# Tuning a minibinder against ATG12, mutation by mutation

The surface covered by this 64-residue minibinder lay on the ubiquitin-like protein ATG12. It combined a short helix, a run of loop with exposed backbone, the edge of a strand and the C-terminal tail. All structures and outcomes here were computed rather than measured, each effect coming from a comparison of predicted interfaces.

Target sequence: MAETTEKTEVASPTSAEAGSFPQTSDQRKKIDVLLKGAGDAPIMKKKKWAVDPTKKVSWIIEFIRKYIKCEPHESLFLYVNQSFAPSPDQEMQNLYECFGSDGKLILHYCKTQAWG

Starting binder: SQEEIKRIERKIKLLKQQLKYIQQQRKNFGGNPRHAEFYERQQKYIIEKIAKLEKQLRKLKEKD

Co-folded model of the target and the binder:
């Protein structure tokens, strides 16, 4: 949406609400992500997460690696609908808009690259 | 509807970007058989998905 707006990238016309970005009152949009293990990956105790839509896939992968205590040499792959592994630079907002359903984005994580 | 058309167009754009990423990964890691098969499957899936979405998009635009 344009605001001020002309030529500028500045946000929308409601600049007045900009003060307490974004999570101060918990009214800012987060996306609900459901993380499911696949293959021999450990099952996470907490599977549902509210994620800042500006986070990148690489951040989510690192979060999961720490949560399940992956060793540095172990690979972790993240899949959209068990179909493809998104680029590490992809934003969660884009994945949610394109592949989200019923108010959530389902992602699978796995330690093996081949053979789901 | 125009909103549905825009949603499909965004999905196609994302999948085309993803296809480029996968083609690069195949070049970088294609010497390992497990990596090669992994990326080849994803590439096939993405190509087929784009084709289906482009067909849907054409049909939606014909009704407008």

The binder began with two helices against the target. On helix 1, R10 formed a salt bridge with target E97, K11 and L14 lay against target C98 and F99, and Q18 hydrogen-bonded to the backbone of target A85 and S87. On helix 2, F38 met target Y79 and Q113, while Q42, Y45 and I46 gathered around target F84.

Each trial mutated the working design, meaning the best binder so far, and was compared with it.

## Trial 1: E37F

With E37F in place, the binder was predicted to match the working design. Neither the glutamate nor the phenylalanine at this helix 2 position kept in touch with the target, so the ring apparently had nothing to bury itself against. The mutation was dropped.

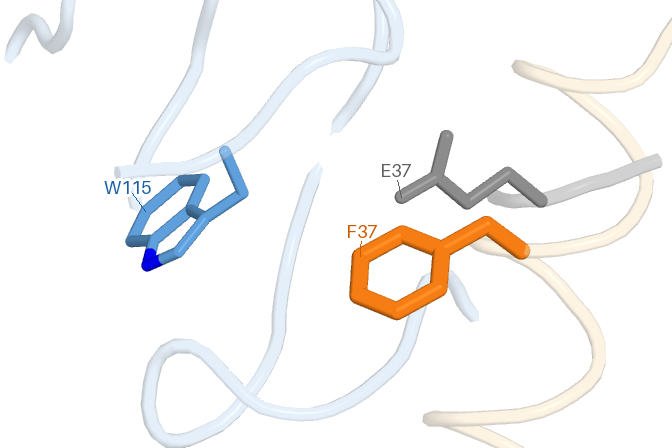
E37F near target W115, with the old side chain in gray, the new one in orange and the target in blue. Throughout, dashed lines are the polar contacts of just the one model drawn; the discussion ignores those that don't recur across predictions.

## Trial 2: L14F

The binder bearing L14F stuck to the target about as well as the working design in the predictions. The ring kept leucine's contacts with target Q90, N94, C98 and F99 and added L95. However, binder L15 left target F84, and binder Q18 lost its hydrogen bond to target A85. Gains and losses may have cancelled, and leucine stayed.

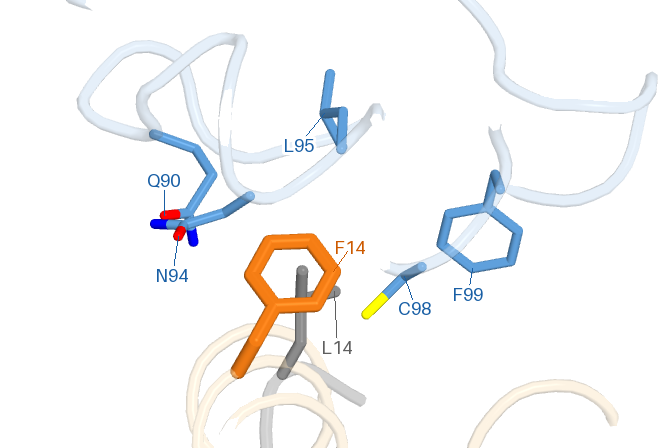
L14F among target Q90, N94, L95, C98 and F99.

## Trial 3: E37W

The E37W variant was computed to be about as good a binder as the working design. Even tryptophan found no lasting contact from this position, suggesting that size alone could not bring it into the interface. E37 remained.

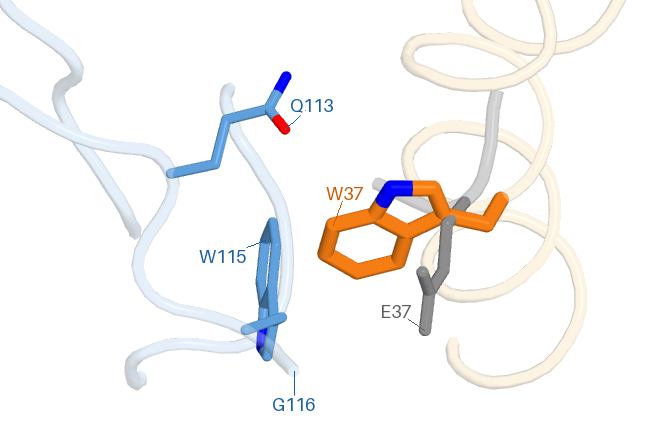
E37W with target Q113, W115 and G116.

## Trial 4: Q18H

With Q18H in place, the binder was predicted to underperform the working design. Glutamine had rested against target F84 and P86 while hydrogen-bonding to the A85 and S87 backbone. The histidine variant could not be placed reliably, leaving its contacts unknown. A rigid ring plausibly could not imitate the flexible amide, and Q18 was kept.

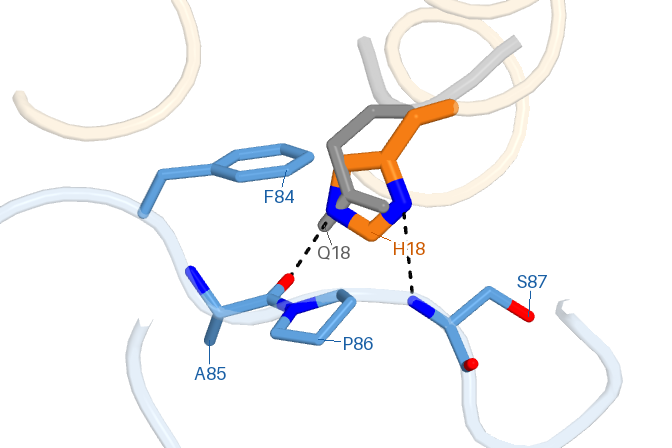
Q18H beside target F84, A85, P86 and S87.

## Trial 5: R10W+L14V+H35Y

The binder bearing R10W+L14V+H35Y was expected to stick far better than the working design, and it took over that role.

On helix 1, W10 gave up the salt bridge to target E97, instead lying against target G19, S20, F21 and N94 and hydrogen-bonding to N94. The smaller V14 kept target N94 and C98 but lost Q90 and F99. On helix 2, Y35 only grazed target Q113, as histidine had. The whole binder also repositioned, with its K49 reaching target F99. No single mutation could be credited.

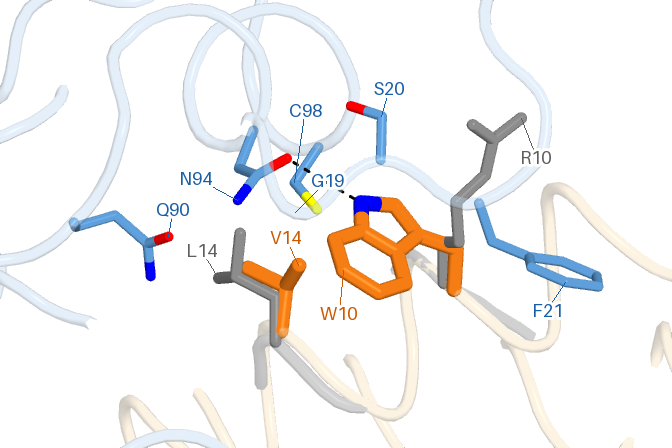
L14V and R10W with target G19, S20, F21, Q90, N94 and C98, the old binder overlaid on the new pose.

## Trial 6: V14I+Q42S

The V14I+Q42S variant was a better predicted binder than the working design and replaced it. Isoleucine touched the same target residues as valine, N94 and C98. S42 stayed against target F84, but its backbone hydrogen bond went to target S83 rather than A85. Binder F38 also gained contact with F84. The short serine may have made room for that ring, though the mutations were not tested separately.

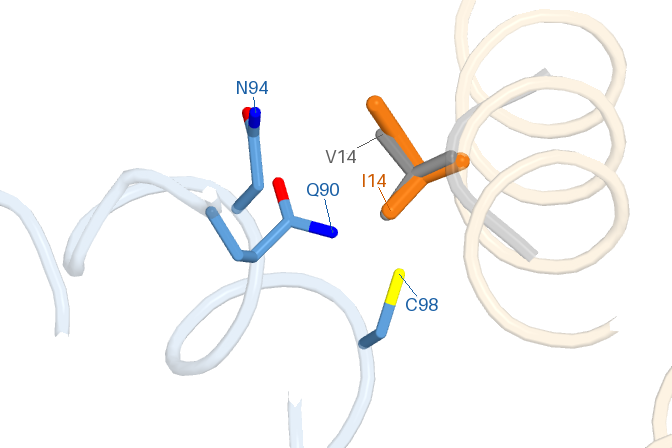
V14I beside target Q90, N94 and C98.

## Trial 7: I46L

With I46L in place, the modelled binder fell short of the working design. Both side chains touched target F84 from helix 2, but binder Q18 lost its hydrogen bond to target A85 and binder F38 lost target W115. Leucine's different branching may have nudged the neighbouring interface. Isoleucine stayed.

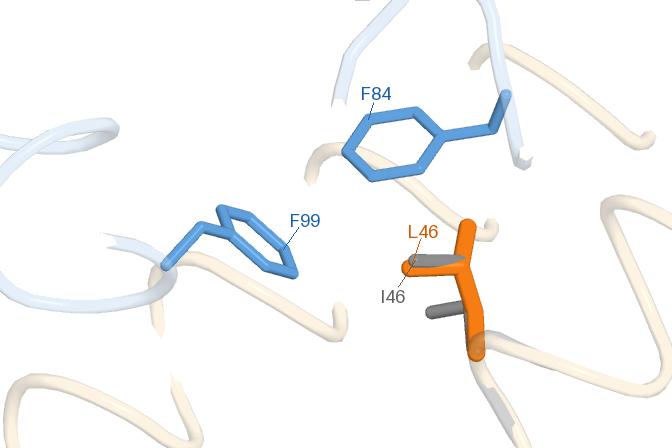
I46L near target F84 and F99.

## Trial 8: F38M

The binder bearing F38M was predicted to stick less well than the working design. Phenylalanine had by now settled among target Y79, F84, A114 and W115, whereas methionine kept only W115. A slim chain probably could not cover this largely aromatic patch as a flat ring did, and it was discarded.

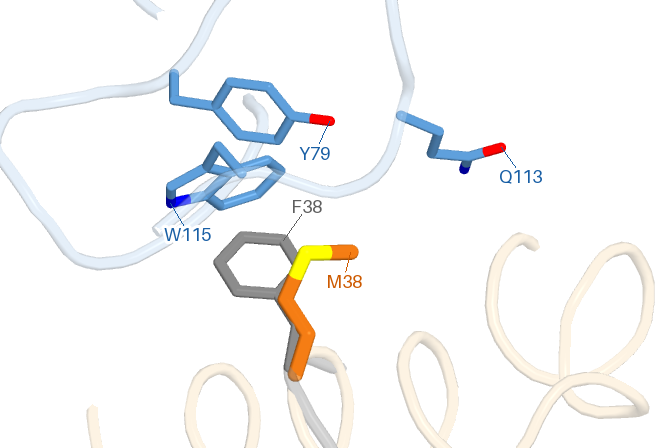
F38M with target Y79, Q113 and W115, the old binder overlaid on the new pose.

## Trial 9: W10K

The W10K variant was computed to be a better binder and became the working design. In the preceding design, tryptophan had only brushed target N94. Lysine restored the salt bridge to target E97, so a complementary charge seemed more useful than a scarcely engaged ring. Binder L15 also gained target C98, and binder R34 hydrogen-bonded to the backbone of target G116.

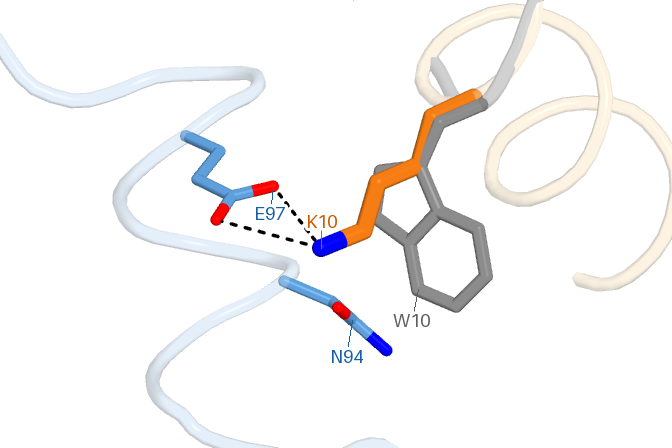
W10K beside target N94 and E97.

## Trial 10: N28R+F38M

With N28R+F38M in place, the binder was predicted to trail the working design by a wide margin. Position 28, on helix 1, stayed clear of the target before and after. M38 held only target Y79, and binder R34, Y35 and Y39 all lost contacts with the target's tail. Given trial 8, methionine was the likelier cause. Neither mutation was kept.

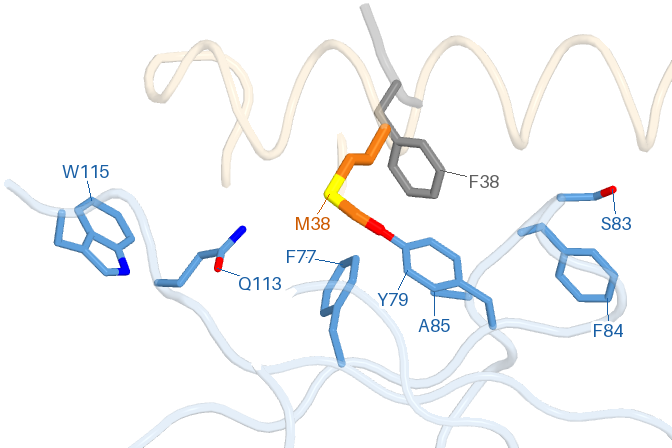
F38M among target F77, Y79, S83, F84, A85, Q113 and W115.

## Trial 11: I46M

The binder bearing I46M was expected to stick about as well as the working design. Methionine preserved the contact with target F84, although binder R34 lost its bond to target G116. An unbranched, flexible chain may have adapted where leucine could not, but it brought no advantage and was not adopted.

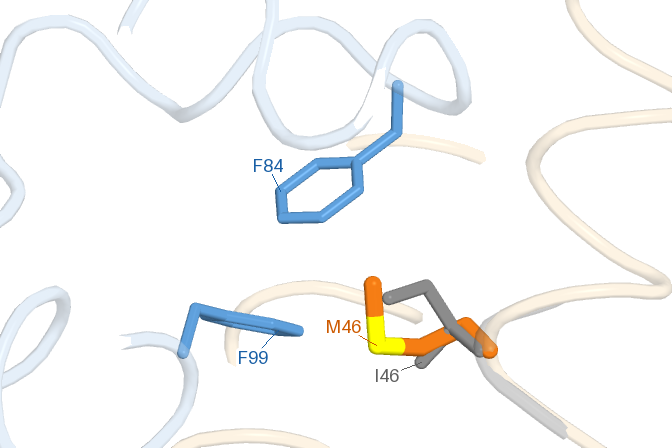
I46M near target F84 and F99.

## Trial 12: N28R+I46L

The N28R+I46L variant was a worse predicted binder than the working design. R28 again made no lasting contact, and L46 still touched target F84. As in trial 7, binder Q18 lost its hydrogen bond to target A85, which pointed toward leucine as the cause. Binder R34 also let go of target G116. The pair was dropped.

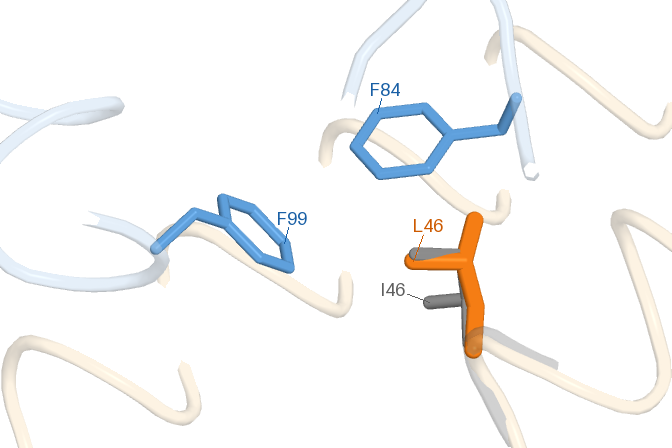
I46L beside target F84 and F99.

## Trial 13: N32D+Y35M+K49Y

With N32D+Y35M+K49Y in place, the binder was predicted to underperform the working design. Loop position 32 remained out of contact, and M35 touched target Q113 and A114 as tyrosine had. On helix 2, Y49 kept lysine's contact with target F99 and added contact with C98, including a backbone hydrogen bond. Meanwhile, binder R34, F38 and Y39 lost contacts with the tail, perhaps outweighing that gain. None of the mutations was retained.

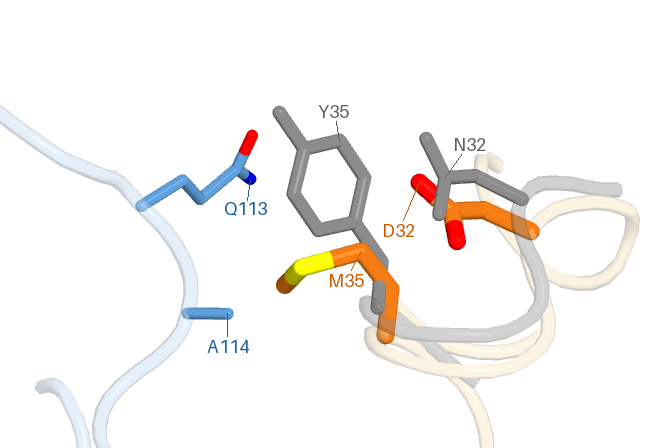
Y35M and N32D with target Q113 and A114.

## Trial 14: R41A+K49Y

The binder bearing R41A+K49Y stuck less well than the working design in the predictions. Alanine, on helix 2, removed arginine's hydrogen bond to the backbone of target W115. Y49 again bonded to target C98, yet binder R34 and Y35 lost contacts with the tail. Either mutation could have been responsible, and both were set aside.

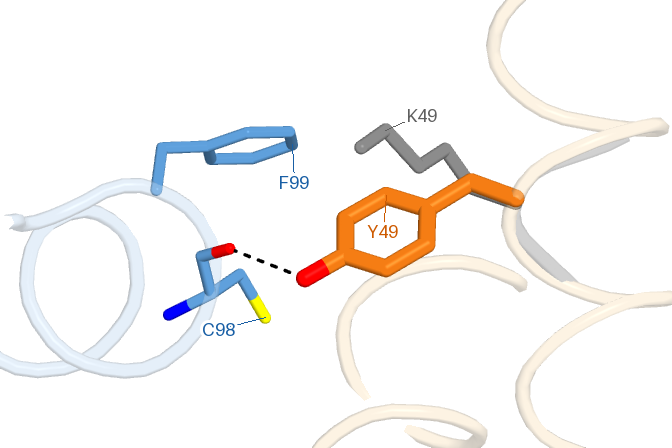
K49Y beside target C98 and F99.

## Trial 15: N28R

The N28R variant was computed to be about as good a binder as the working design. Neither side chain engaged the target, and N28 stayed. This supported the inference that F38M and I46L had driven the losses in trials 10 and 12.

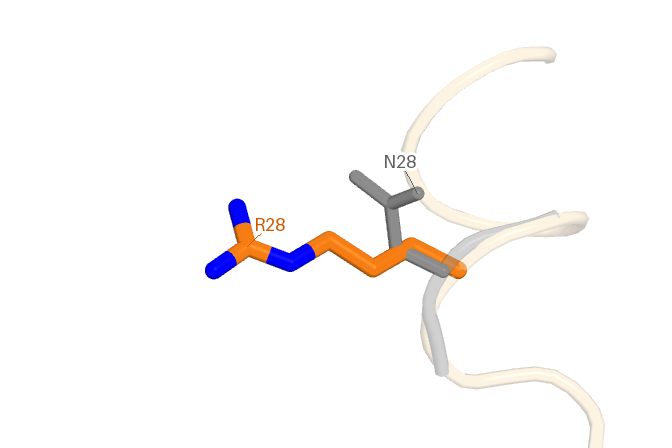
N28R, with no target residue close enough to be drawn.

## Trial 16: F38L

With F38L in place, the modelled binder fell far behind the working design. Leucine left target Y79, F84, A114 and W115 for F77 and A85. The binder shifted, its Q18 leaving target P86 and its R34 losing target A114 and G116. As with methionine, hydrophobicity alone seemed unable to replace the ring, so F38 remained.

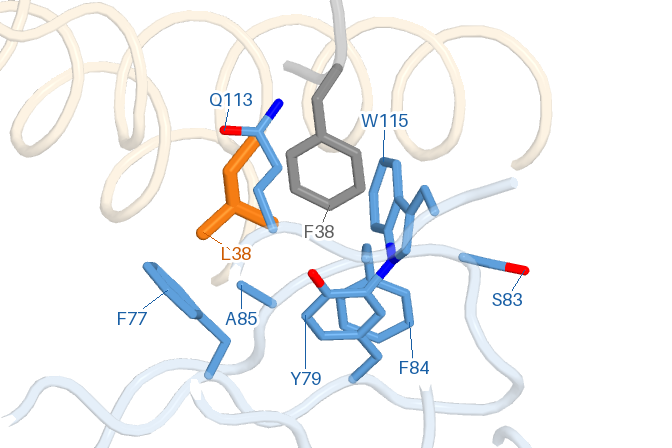
F38L among target F77, Y79, S83, F84, A85, Q113 and W115.

## Trial 17: N32D+F38M

The binder bearing N32D+F38M was predicted to stick far worse than the working design. D32 lay away from the target, and M38 again retained only target Y79. Binder S42 gained a bond to the target A85 backbone, but binder R34 and Y35 lost tail contacts. The pattern implicated position 38 again, though a contribution from D32 could not be excluded. The pair was discarded.

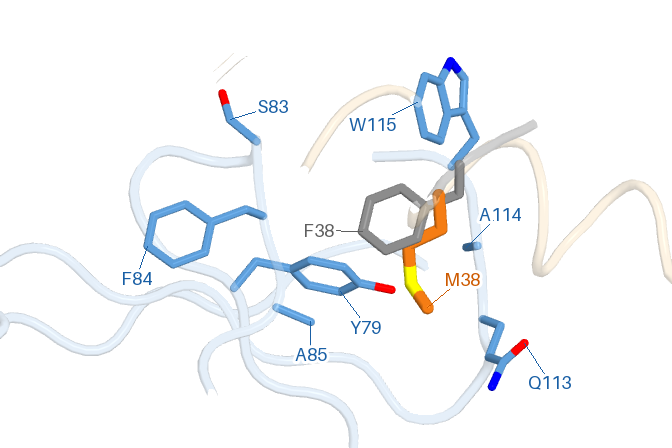
F38M among target Y79, S83, F84, A85, Q113, A114 and W115.

## Trial 18: K11A+Y45F

The K11A+Y45F variant was a far worse predicted binder than the working design. A11 still touched target C98. F45, lacking tyrosine's hydroxyl, lost the hydrogen bond to target N81 as well as contact with F99, while keeping S83 and F84. The binder moved, and its Q18 lost target F84 and the bond to A85. The hydroxyl may have helped fix the orientation, but its role was not isolated. Neither mutation was kept.

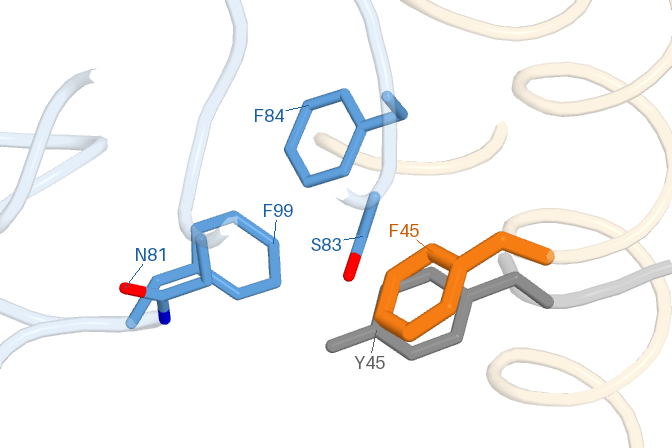
Y45F beside target N81, S83, F84 and F99.

## Trial 19: I14T+Q18I+R41I

With I14T+Q18I+R41I in place, the binder was predicted to underperform the working design. T14 kept target N94 and C98. I18 touched target F84 and F99 but could not make glutamine's bonds to A85 and S87, and I41 lost arginine's bond to target W115. New hydrophobic contacts apparently did not repay the lost hydrogen bonds, though the individual effects were unresolved. The mutations were dropped.

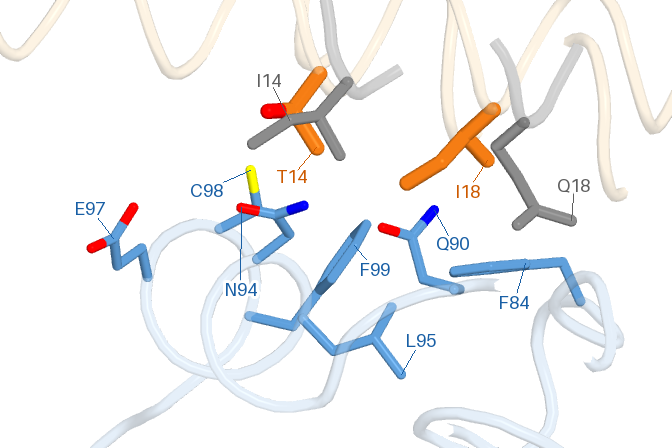
Q18I and I14T with target F84, Q90, N94, L95, E97, C98 and F99.

## The resulting design

The overall best was the design from trial 9, which differed from the start by R10K+L14I+H35Y+Q42S. It was predicted to bind far better than the starting binder, with a confidently modelled interface.

Final binder: SQEEIKRIEKKIKILKQQLKYIQQQRKNFGGNPRYAEFYERSQKYIIEKIAKLEKQLRKLKEKD

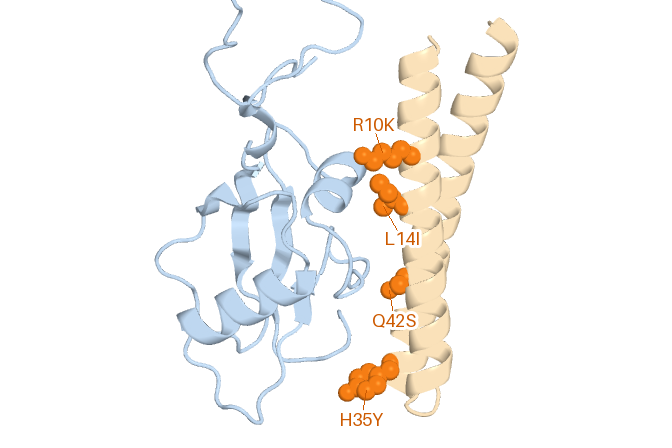
The final complex, with the target in pale blue, the binder in pale orange and the side chains that differ from the start as orange spheres.

## What the predictions favored against ATG12

The clearest preference was for phenylalanine at binder position 38, set among target Y79, F84, A114 and W115. Around target F84, the predictions also favored isoleucine or methionine at 46, and the best design placed a small serine at 42. On helix 1, they favored lysine at 10 opposite target E97, with a nonpolar residue at 14 against target N94 and C98.

Polar side chains appeared to hold this packing in position. Binder Q18 bonded to the target's loop backbone, Y45 to target N81, and R34, Y39 and R41 to the tail, where Y35 also rested. Of these, only Q18 was replaced on its own, so the case for the others was less direct.

The predictions argued against methionine or leucine at 38, leucine at 46, histidine at 18, and combinations that removed hydrogen bonds to the loop or tail. Larger side chains at 28 and 37, which never engaged the target, offered no predicted gain.